Engineer: The target is an ArsR/SmtB family transcription factor from Streptomyces.

Target sequence: MKSEDQQARRAGELLPQPDVAEIDLVKVMHALGDSTRMHLFRTFAETGLQCDCSSERLGLSHLHKSTVSHHLRILRESGLTSTWAVGRNRYVELRRDDLESRFPGLVEVLLSSGTA

Starting binder: EFEEIRLTFKIKSLEKLFKLLEENGLELRYEFIDDVSDNDEFFERIFFGEDGSYVYLIIDVEIENGEKIIIVQVELSDSSKEELIEKIFNKVEK

Here is the predicted structure of the unmutated complex.
Amino acid sequence: MKSEDQQARRAGELLPQPDVAEIDLVKVMHALGDSTRMHLFRTFAETGLQCDCSSERLGLSHLHKSTVSHHLRILRESGLTSTWAVGRNRYVELRRDDLESRFPGLVEVLLSSGTA
Amino acid sequence: EFEEIRLTFKIKSLEKLFKLLEENGLELRYEFIDDVSDNDEFFERIFFGEDGSYVYLIIDVEIENGEKIIIVQVELSDSSKEELIEKIFNKVEK
Repeated sequence: MKSEDQQARRAGELLPQPDVAEIDLVKVMHALGDSTRMHLFRTFAETGLQCDCSSERLGLSHLHKSTVSHHLRILRESGLTSTWAVGRNRYVELRRDDLESRFPGLVEVLLSSGTA
Repeated sequence: EFEEIRLTFKIKSLEKLFKLLEENGLELRYEFIDDVSDNDEFFERIFFGEDGSYVYLIIDVEIENGEKIIIVQVELSDSSKEELIEKIFNKVEK
């Protein structure tokens, strides 16, 4: 079970992202200071590894594709998500274990504060 | 830096743009085409400098009233290439 999930990640190439030790809290907070990026954060937290980053699959079909790509880049460069390139497809997932290691309890607080 | 560096340009030639990027030491590393659309009008390219900085291009080609419009959004890993990118795009906007 675990090896099959990691096999999907190993089949792809990781796009540039900060190392765990380089994840900066202020940059993380800046990334989440946008309603679209908070939506994406919650989406990835619920779905796990999401195949294909298209606006339709992310519930963002009302936005231009370039705007969605911009948001996904900001999340990646902040260290909140990893993006894997597999052929022409992209897979995105929350860096949950890395964030927990860097900032214990942060992900839980962020997810529980958004429930209405 | 915490600042997001995002620039937007309307250009006339992708071929000239890519040539200028390569002539200035930027190497094409990644190419993506949106596989979930039947449209070759949206694609992304990532170029890397020798210093490890990168230049992310988001390219949107539209046909509006029979005219081809090329919009390029540029997202930089840091500010080191900002002046270079502005100089390059100034040459392809004309």

Analyst: All structures and outcomes here are computed predictions, not experimental measurements.

Engineer: What happens when the binder takes arginine 29 to lysine, isoleucine 33 to leucine, valine 36 to glutamate and glutamate 75 to alanine?

Analyst: This candidate is inferior by the score, so the starting design remains the baseline. Neither is placed reliably on the target, so contacts offer no explanation.

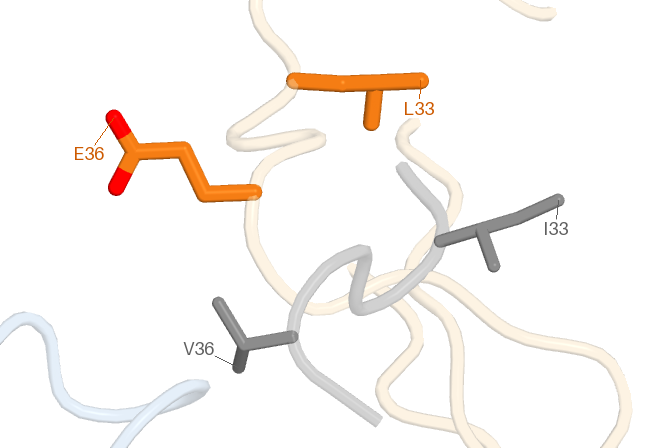
Valine 36 to glutamate and isoleucine 33 to leucine, overlaid on the new pose, with old side chains gray, new ones orange and no target residue (otherwise blue) in range. In every panel, a dashed line is a polar contact in that particular model; the description keeps to bonds found in a majority of the models.

Engineer: And tyrosine 30 to phenylalanine with tyrosine 56 to glutamine?

Analyst: The pair is predicted to strengthen binding greatly and becomes the baseline. A credible pose appears, with binder Phe30 against target Glu13, Leu15 and Ala85, and binder Gln56 hydrogen-bonded to target Ser69. A ring without a hydroxyl may suit that largely nonpolar patch, though either replacement could be responsible.

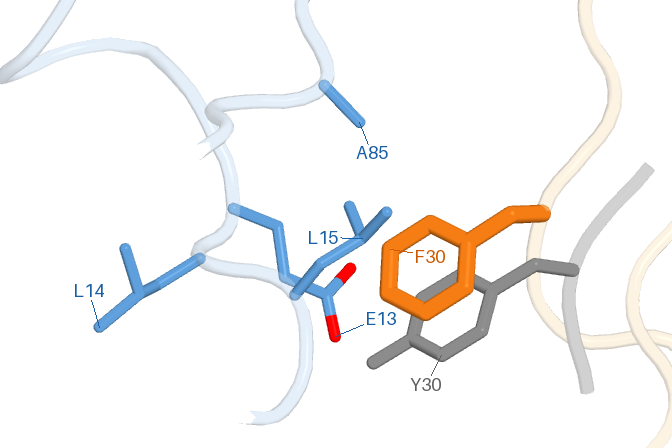
Tyrosine 30 to phenylalanine, beside target Glu13, Leu14, Leu15 and Ala85.

Engineer: What about aspartate 35 to leucine and glutamine 73 to leucine?

Analyst: They are predicted to weaken binding and are dropped. Binder position 35 loses a backbone hydrogen bond to target Lys65, and nonpolar Leu73 cannot keep glutamine's hydrogen bond to target Ser66.

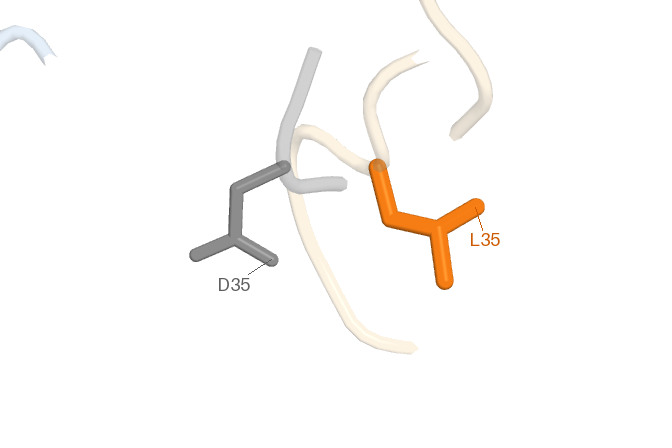
Aspartate 35 to leucine, overlaid on the new pose, with no target residue nearby.

Engineer: Glutamate 4 to tyrosine, with glutamine 73 to asparagine?

Analyst: This is superior by the score, and both carry forward. In a binder loop, Tyr4 trades glutamate's hydrogen bond to target His70 for packing, while still touching Ile74. Binder Asn73 likewise touches target Ser66 without the former hydrogen bond. Aromatic packing may outweigh those losses.

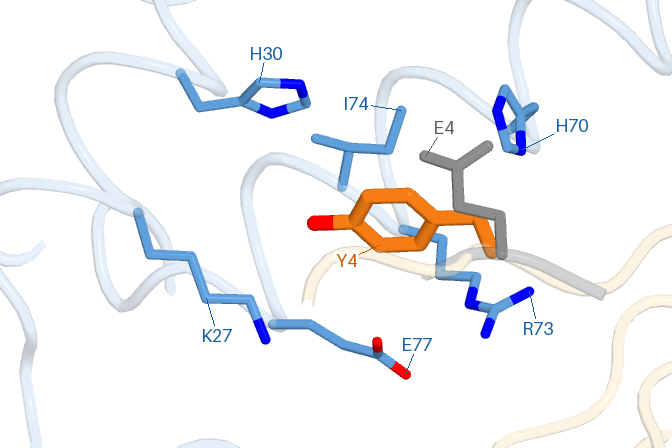
Glutamate 4 to tyrosine, near target His30, His70, Arg73 and Ile74.

Engineer: How about glutamate 31 to aspartate, isoleucine 33 to leucine, aspartate 35 to serine and asparagine 90 to lysine?

Analyst: The set is predicted to boost binding and joins the baseline. On the binder's second strand, Asp31 keeps the salt bridge to target Arg88, and Leu33 keeps its packing and backbone pairing with that residue. Binder Ser35 only grazes the target, and Lys90 makes no lasting contact. These contacts do not explain the gain.

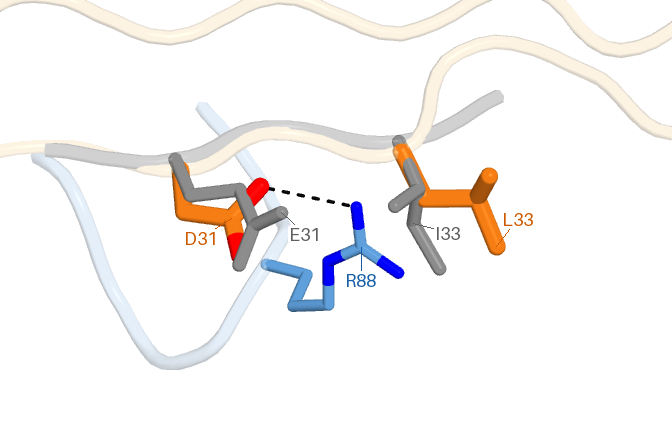
Glutamate 31 to aspartate and isoleucine 33 to leucine, beside target Arg88.

Engineer: Phenylalanine 2 to isoleucine, arginine 6 to leucine, phenylalanine 32 to tyrosine and isoleucine 58 to leucine?

Analyst: That candidate is far inferior by the score. In order, the replacements give up target Val26, His70, both Leu15 and Ala85, and Ser69. The backbone pairing with target Arg88 also goes, so the cost is probably spread across the interface.

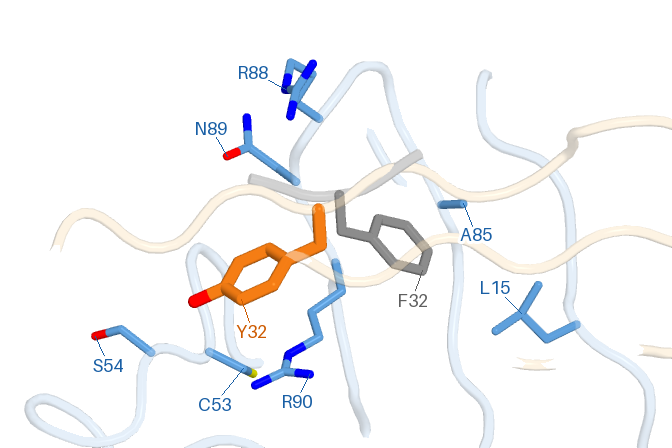
Phenylalanine 32 to tyrosine, near target Leu15, Ala85, Asn89 and Arg90.

Engineer: What of phenylalanine 2 to tyrosine, phenylalanine 30 to methionine, phenylalanine 42 to tyrosine and tyrosine 54 to leucine?

Analyst: They are predicted to diminish binding sharply, leaving no trustworthy pose. In the baseline, binder Tyr54 rests on target Pro16 and hydrogen-bonds to Arg73 and Glu77. A leucine side chain cannot form those bonds, but the other replacements also alter packing residues.

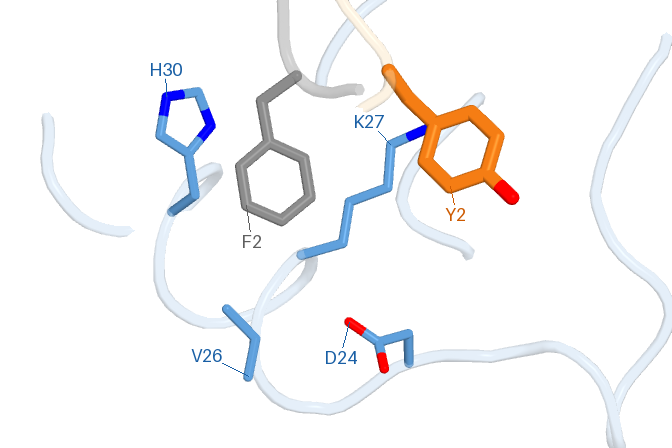
Phenylalanine 2 to tyrosine, overlaid on the baseline pose near target Val26, Lys27 and His30.

Engineer: Tyrosine 4 to glycine and phenylalanine 30 to tyrosine?

Analyst: By the score, this is far inferior. Binder Tyr4 lies against target His70, Arg73 and Ile74, whereas glycine merely brushes Arg73. Binder Tyr30 keeps the existing packing, which suggests that the missing ring at position 4 costs more.

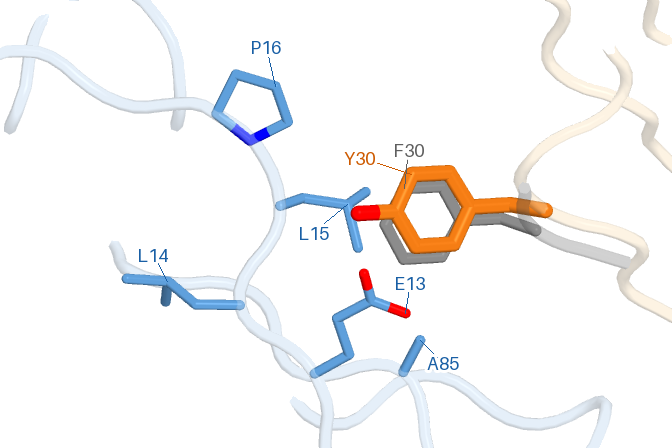
Phenylalanine 30 to tyrosine, near target Glu13, Leu15, Pro16 and Ala85.

Engineer: And phenylalanine 30 to histidine with isoleucine 58 to asparagine?

Analyst: Binding is predicted to weaken. Binder His30 keeps the same neighbors, and Asn58, on the fourth strand, swaps packing against target Ser69 for a hydrogen bond. Burying these more polar groups may cost more than the new bond returns.

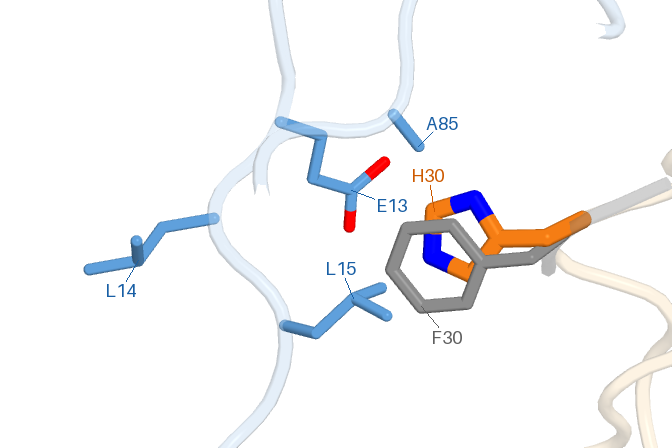
Phenylalanine 30 to histidine, beside target Glu13, Leu15 and Ala85.

Engineer: Tyrosine 4 to glutamate, arginine 6 to lysine, leucine 33 to tyrosine and glutamate 82 to lysine?

Analyst: Together they are predicted to weaken binding greatly. Binder Glu4 reaches only target Ile74, and binder Tyr33 loses the backbone pairing with target Arg88. These seem the likelier causes, since binder Lys6 still meets target His70 and binder position 82 stays off the interface.

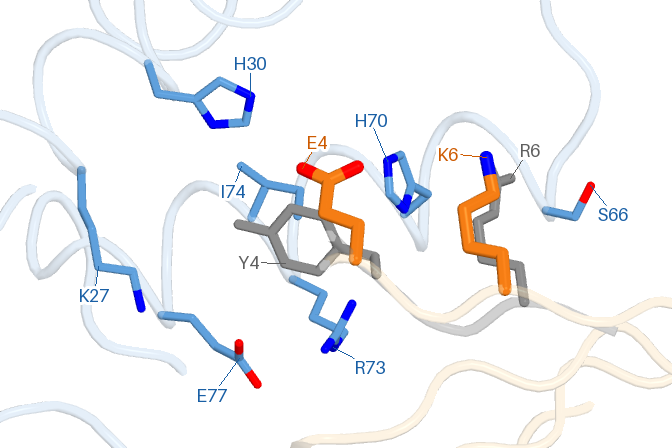
Tyrosine 4 to glutamate and arginine 6 to lysine, near target His70, Arg73 and Ile74.

Engineer: What comes of tyrosine 4 to phenylalanine and glutamate 44 to alanine?

Analyst: The candidate is far inferior by the score, and its placement is uncertain. On the baseline's third strand, Glu44 hydrogen-bonds to target Ser69 and pairs with the charge of Arg90. Alanine can do neither, although the hydroxyl removed from binder position 4 could also matter.

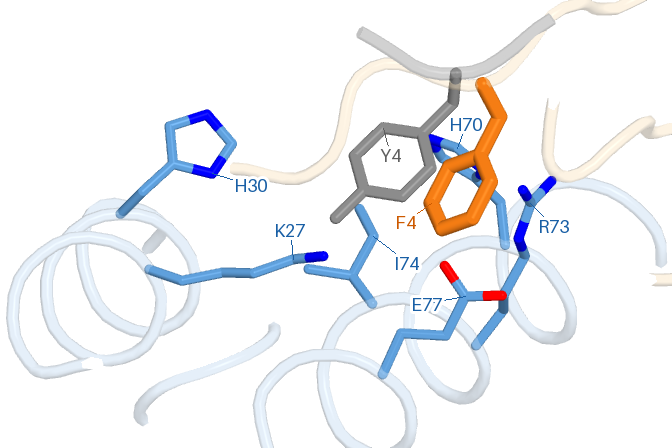
Tyrosine 4 to phenylalanine, overlaid on the baseline pose near target His70, Arg73 and Ile74.

Engineer: Tyrosine 4 to tryptophan with arginine 6 to asparagine?

Analyst: This is predicted to diminish binding greatly. Binder Trp4 retains target Arg73 and Ile74 but leaves His70, while binder Asn6 hydrogen-bonds to that histidine instead of lying against it. The bond may be a poor substitute for the packing.

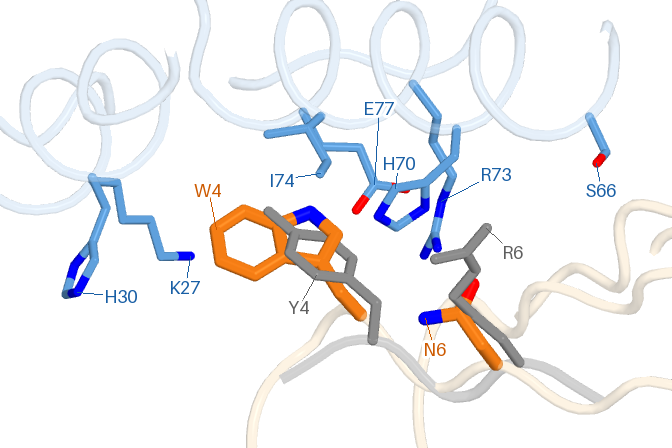
Tyrosine 4 to tryptophan and arginine 6 to asparagine, near target Ser66, His70 and Ile74.

Engineer: Arginine 6 to glycine, phenylalanine 32 to tryptophan, aspartate 60 to glutamate and leucine 76 to phenylalanine?

Analyst: The result is far inferior by the score. Binder Gly6 loses target His70, binder Trp32 loses target Ala85 and Asn89, and binder Phe76 loses the backbone hydrogen bond to target Arg73. Binder position 60 had little contact to lose. The binder's unchanged Phe2 also sheds its packing, suggesting a wider shift.

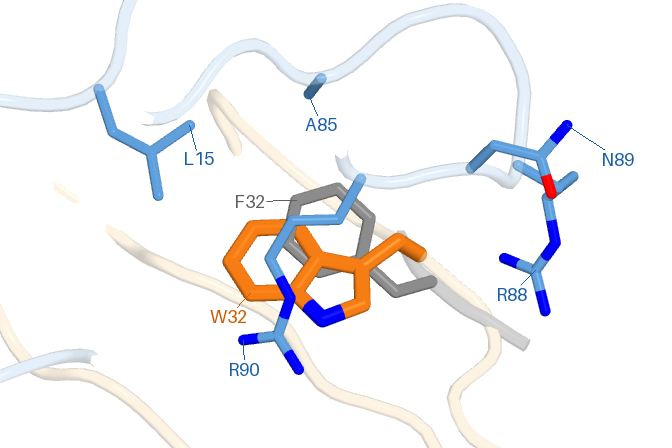
Phenylalanine 32 to tryptophan, near target Leu15, Ala85, Asn89 and Arg90.

Engineer: How do glutamate 75 to glutamine and leucine 76 to proline fare?

Analyst: They are about level by the score, so the baseline stands. On the binder's fifth strand, Gln75 still lies against target His70 and Arg73, with a hydrogen bond replacing the salt bridge. Binder Pro76 only grazes that arginine. New hydrogen bonds from binder Arg6 to target Ser66 and Thr67 may compensate.

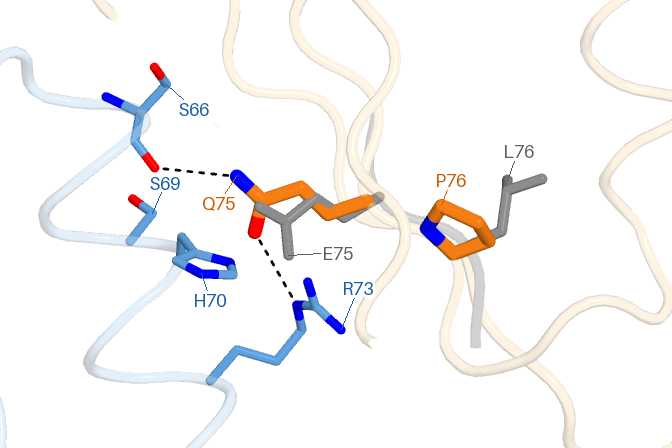
Glutamate 75 to glutamine and leucine 76 to proline, near target Ser66, His70 and Arg73.

Engineer: Phenylalanine 2 to leucine and asparagine 73 to glycine?

Analyst: They are predicted to diminish binding. Binder Leu2 keeps target Lys27 and His30 but misses Val26, and binder Gly73 no longer touches target Ser66. Both smaller residues plausibly leave surface uncovered.

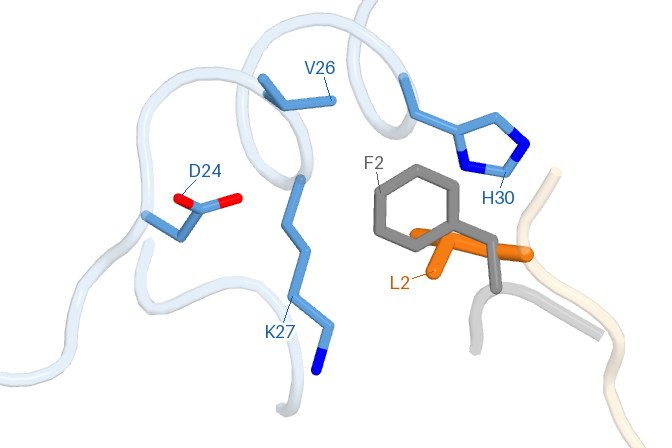
Phenylalanine 2 to leucine, beside target Val26, Lys27 and His30.

Engineer: Isoleucine 5 to lysine, arginine 6 to leucine, lysine 12 to serine and glutamate 75 to alanine?

Analyst: Predicted binding weakens sharply. Binder Ala75 loses the hydrogen bond and packing with target His70 and the salt bridge to Arg73, and binder Tyr4 slips off both residues. Contacts at the other replaced positions hardly change, so the alanine is a plausible cause.

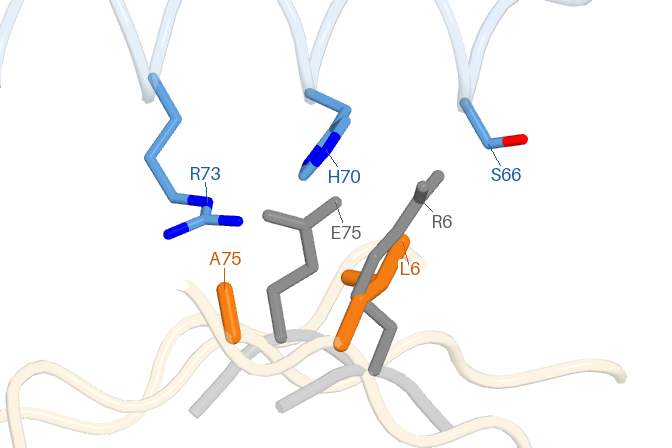
Glutamate 75 to alanine and arginine 6 to leucine, near target Ser66, His70 and Arg73.

Engineer: What about phenylalanine 2 to leucine with phenylalanine 30 to tyrosine?

Analyst: That is inferior by the score. Binder Leu2 loses target Val26 and only skims Lys27 and His30. Binder Tyr30 adds a hydrogen bond to the backbone of target Leu14, apparently too little to compensate.

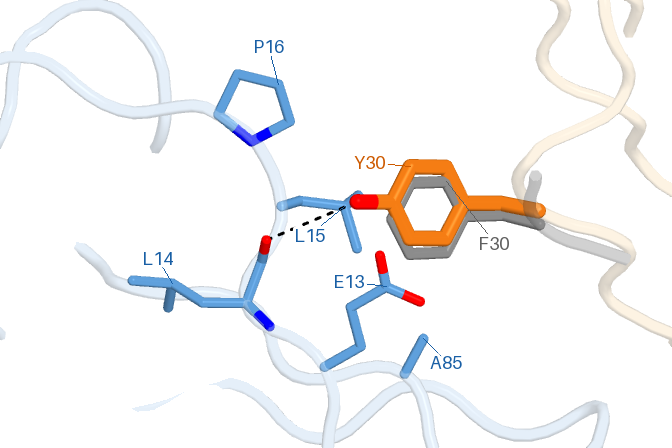
Phenylalanine 30 to tyrosine, beside target Glu13, Leu14, Leu15 and Ala85.

Engineer: Isoleucine 5 to valine and phenylalanine 42 to leucine?

Analyst: This candidate is far inferior by the score. Binder Val5 still brushes target Arg73, and binder Leu42 still rests against target Lys65, so the contacts leave the drop unexplained.

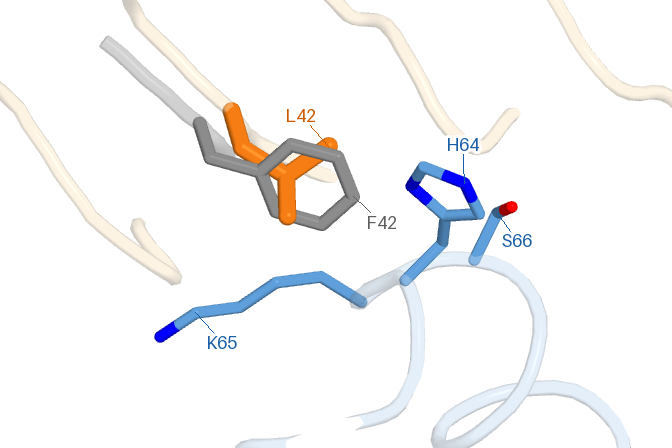
Phenylalanine 42 to leucine, near target His64, Lys65 and Ser66.

Engineer: And phenylalanine 30 to leucine with glutamate 44 to phenylalanine?

Analyst: Binding is predicted to diminish greatly, and no dependable pose emerges. The pair removes the ring beside target Leu15 and the charge facing target Arg90, and either loss could contribute.

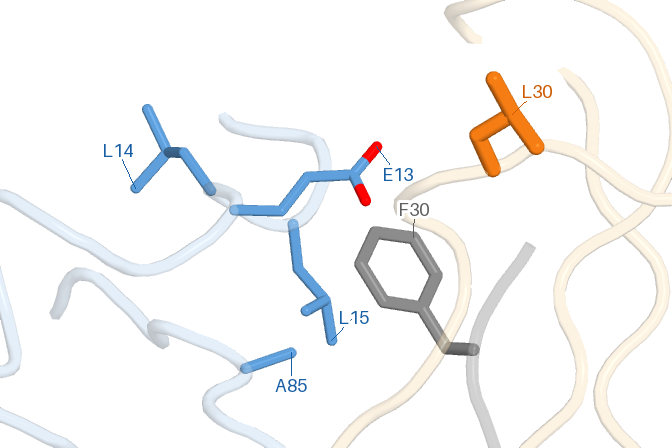
Phenylalanine 30 to leucine, overlaid on the baseline pose near target Glu13, Leu15 and Ala85.

Engineer: Which design is best overall?

Analyst: The baseline carrying Tyr4, Phe30, Asp31, Leu33, Ser35, Gln56, Asn73 and Lys90. It is far superior to the start by the score, with a confidently predicted interface.

Its sequence: EFEYIRLTFKIKSLEKLFKLLEENGLELRFDFLDSVSDNDEFFERIFFGEDGSYVQLIIDVEIENGEKIIIVNVELSDSSKEELIEKIFKKVEK

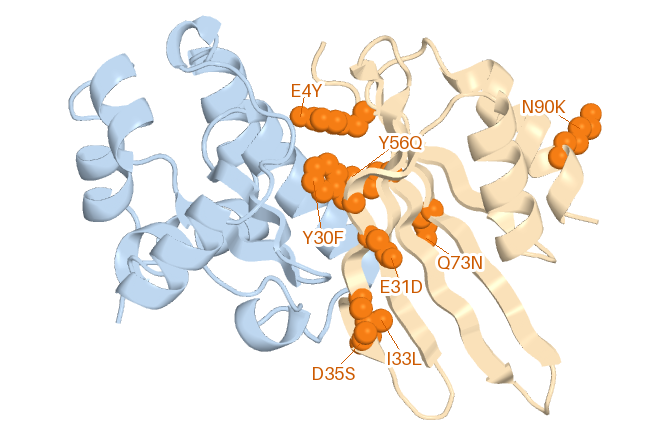
The final complex, with the target pale blue, the binder pale orange and side chains that differ from the start as orange spheres.

Engineer: What does this target want from a binder?

Analyst: Replacements always come in groups here, so individual preferences are inferences. The predictions favor aromatic packing: binder Phe2 on target Val26, Lys27 and His30; binder Tyr4 on target His70, Arg73 and Ile74; binder Phe30 and Phe32 around target Leu15 and Ala85; and binder Phe42 on target Lys65. Binder Arg6 and Ile58 add packing on the target helix bearing Ser66, Ser69 and His70.

They also favor polar partners for the target's arginines: binder Asp31 and the Leu33 backbone for target Arg88, binder Asp34 and Glu44 for target Arg90, and binder Tyr54 and Glu75 for target Arg73. Glutamine appears tolerable at binder position 75.

They disfavor shrinking those rings, enlarging binder positions 4 or 32 to tryptophan, and making positions 44 or 75 nonpolar. An added hydrogen bond is no assurance of stronger predicted binding, especially when packing is lost.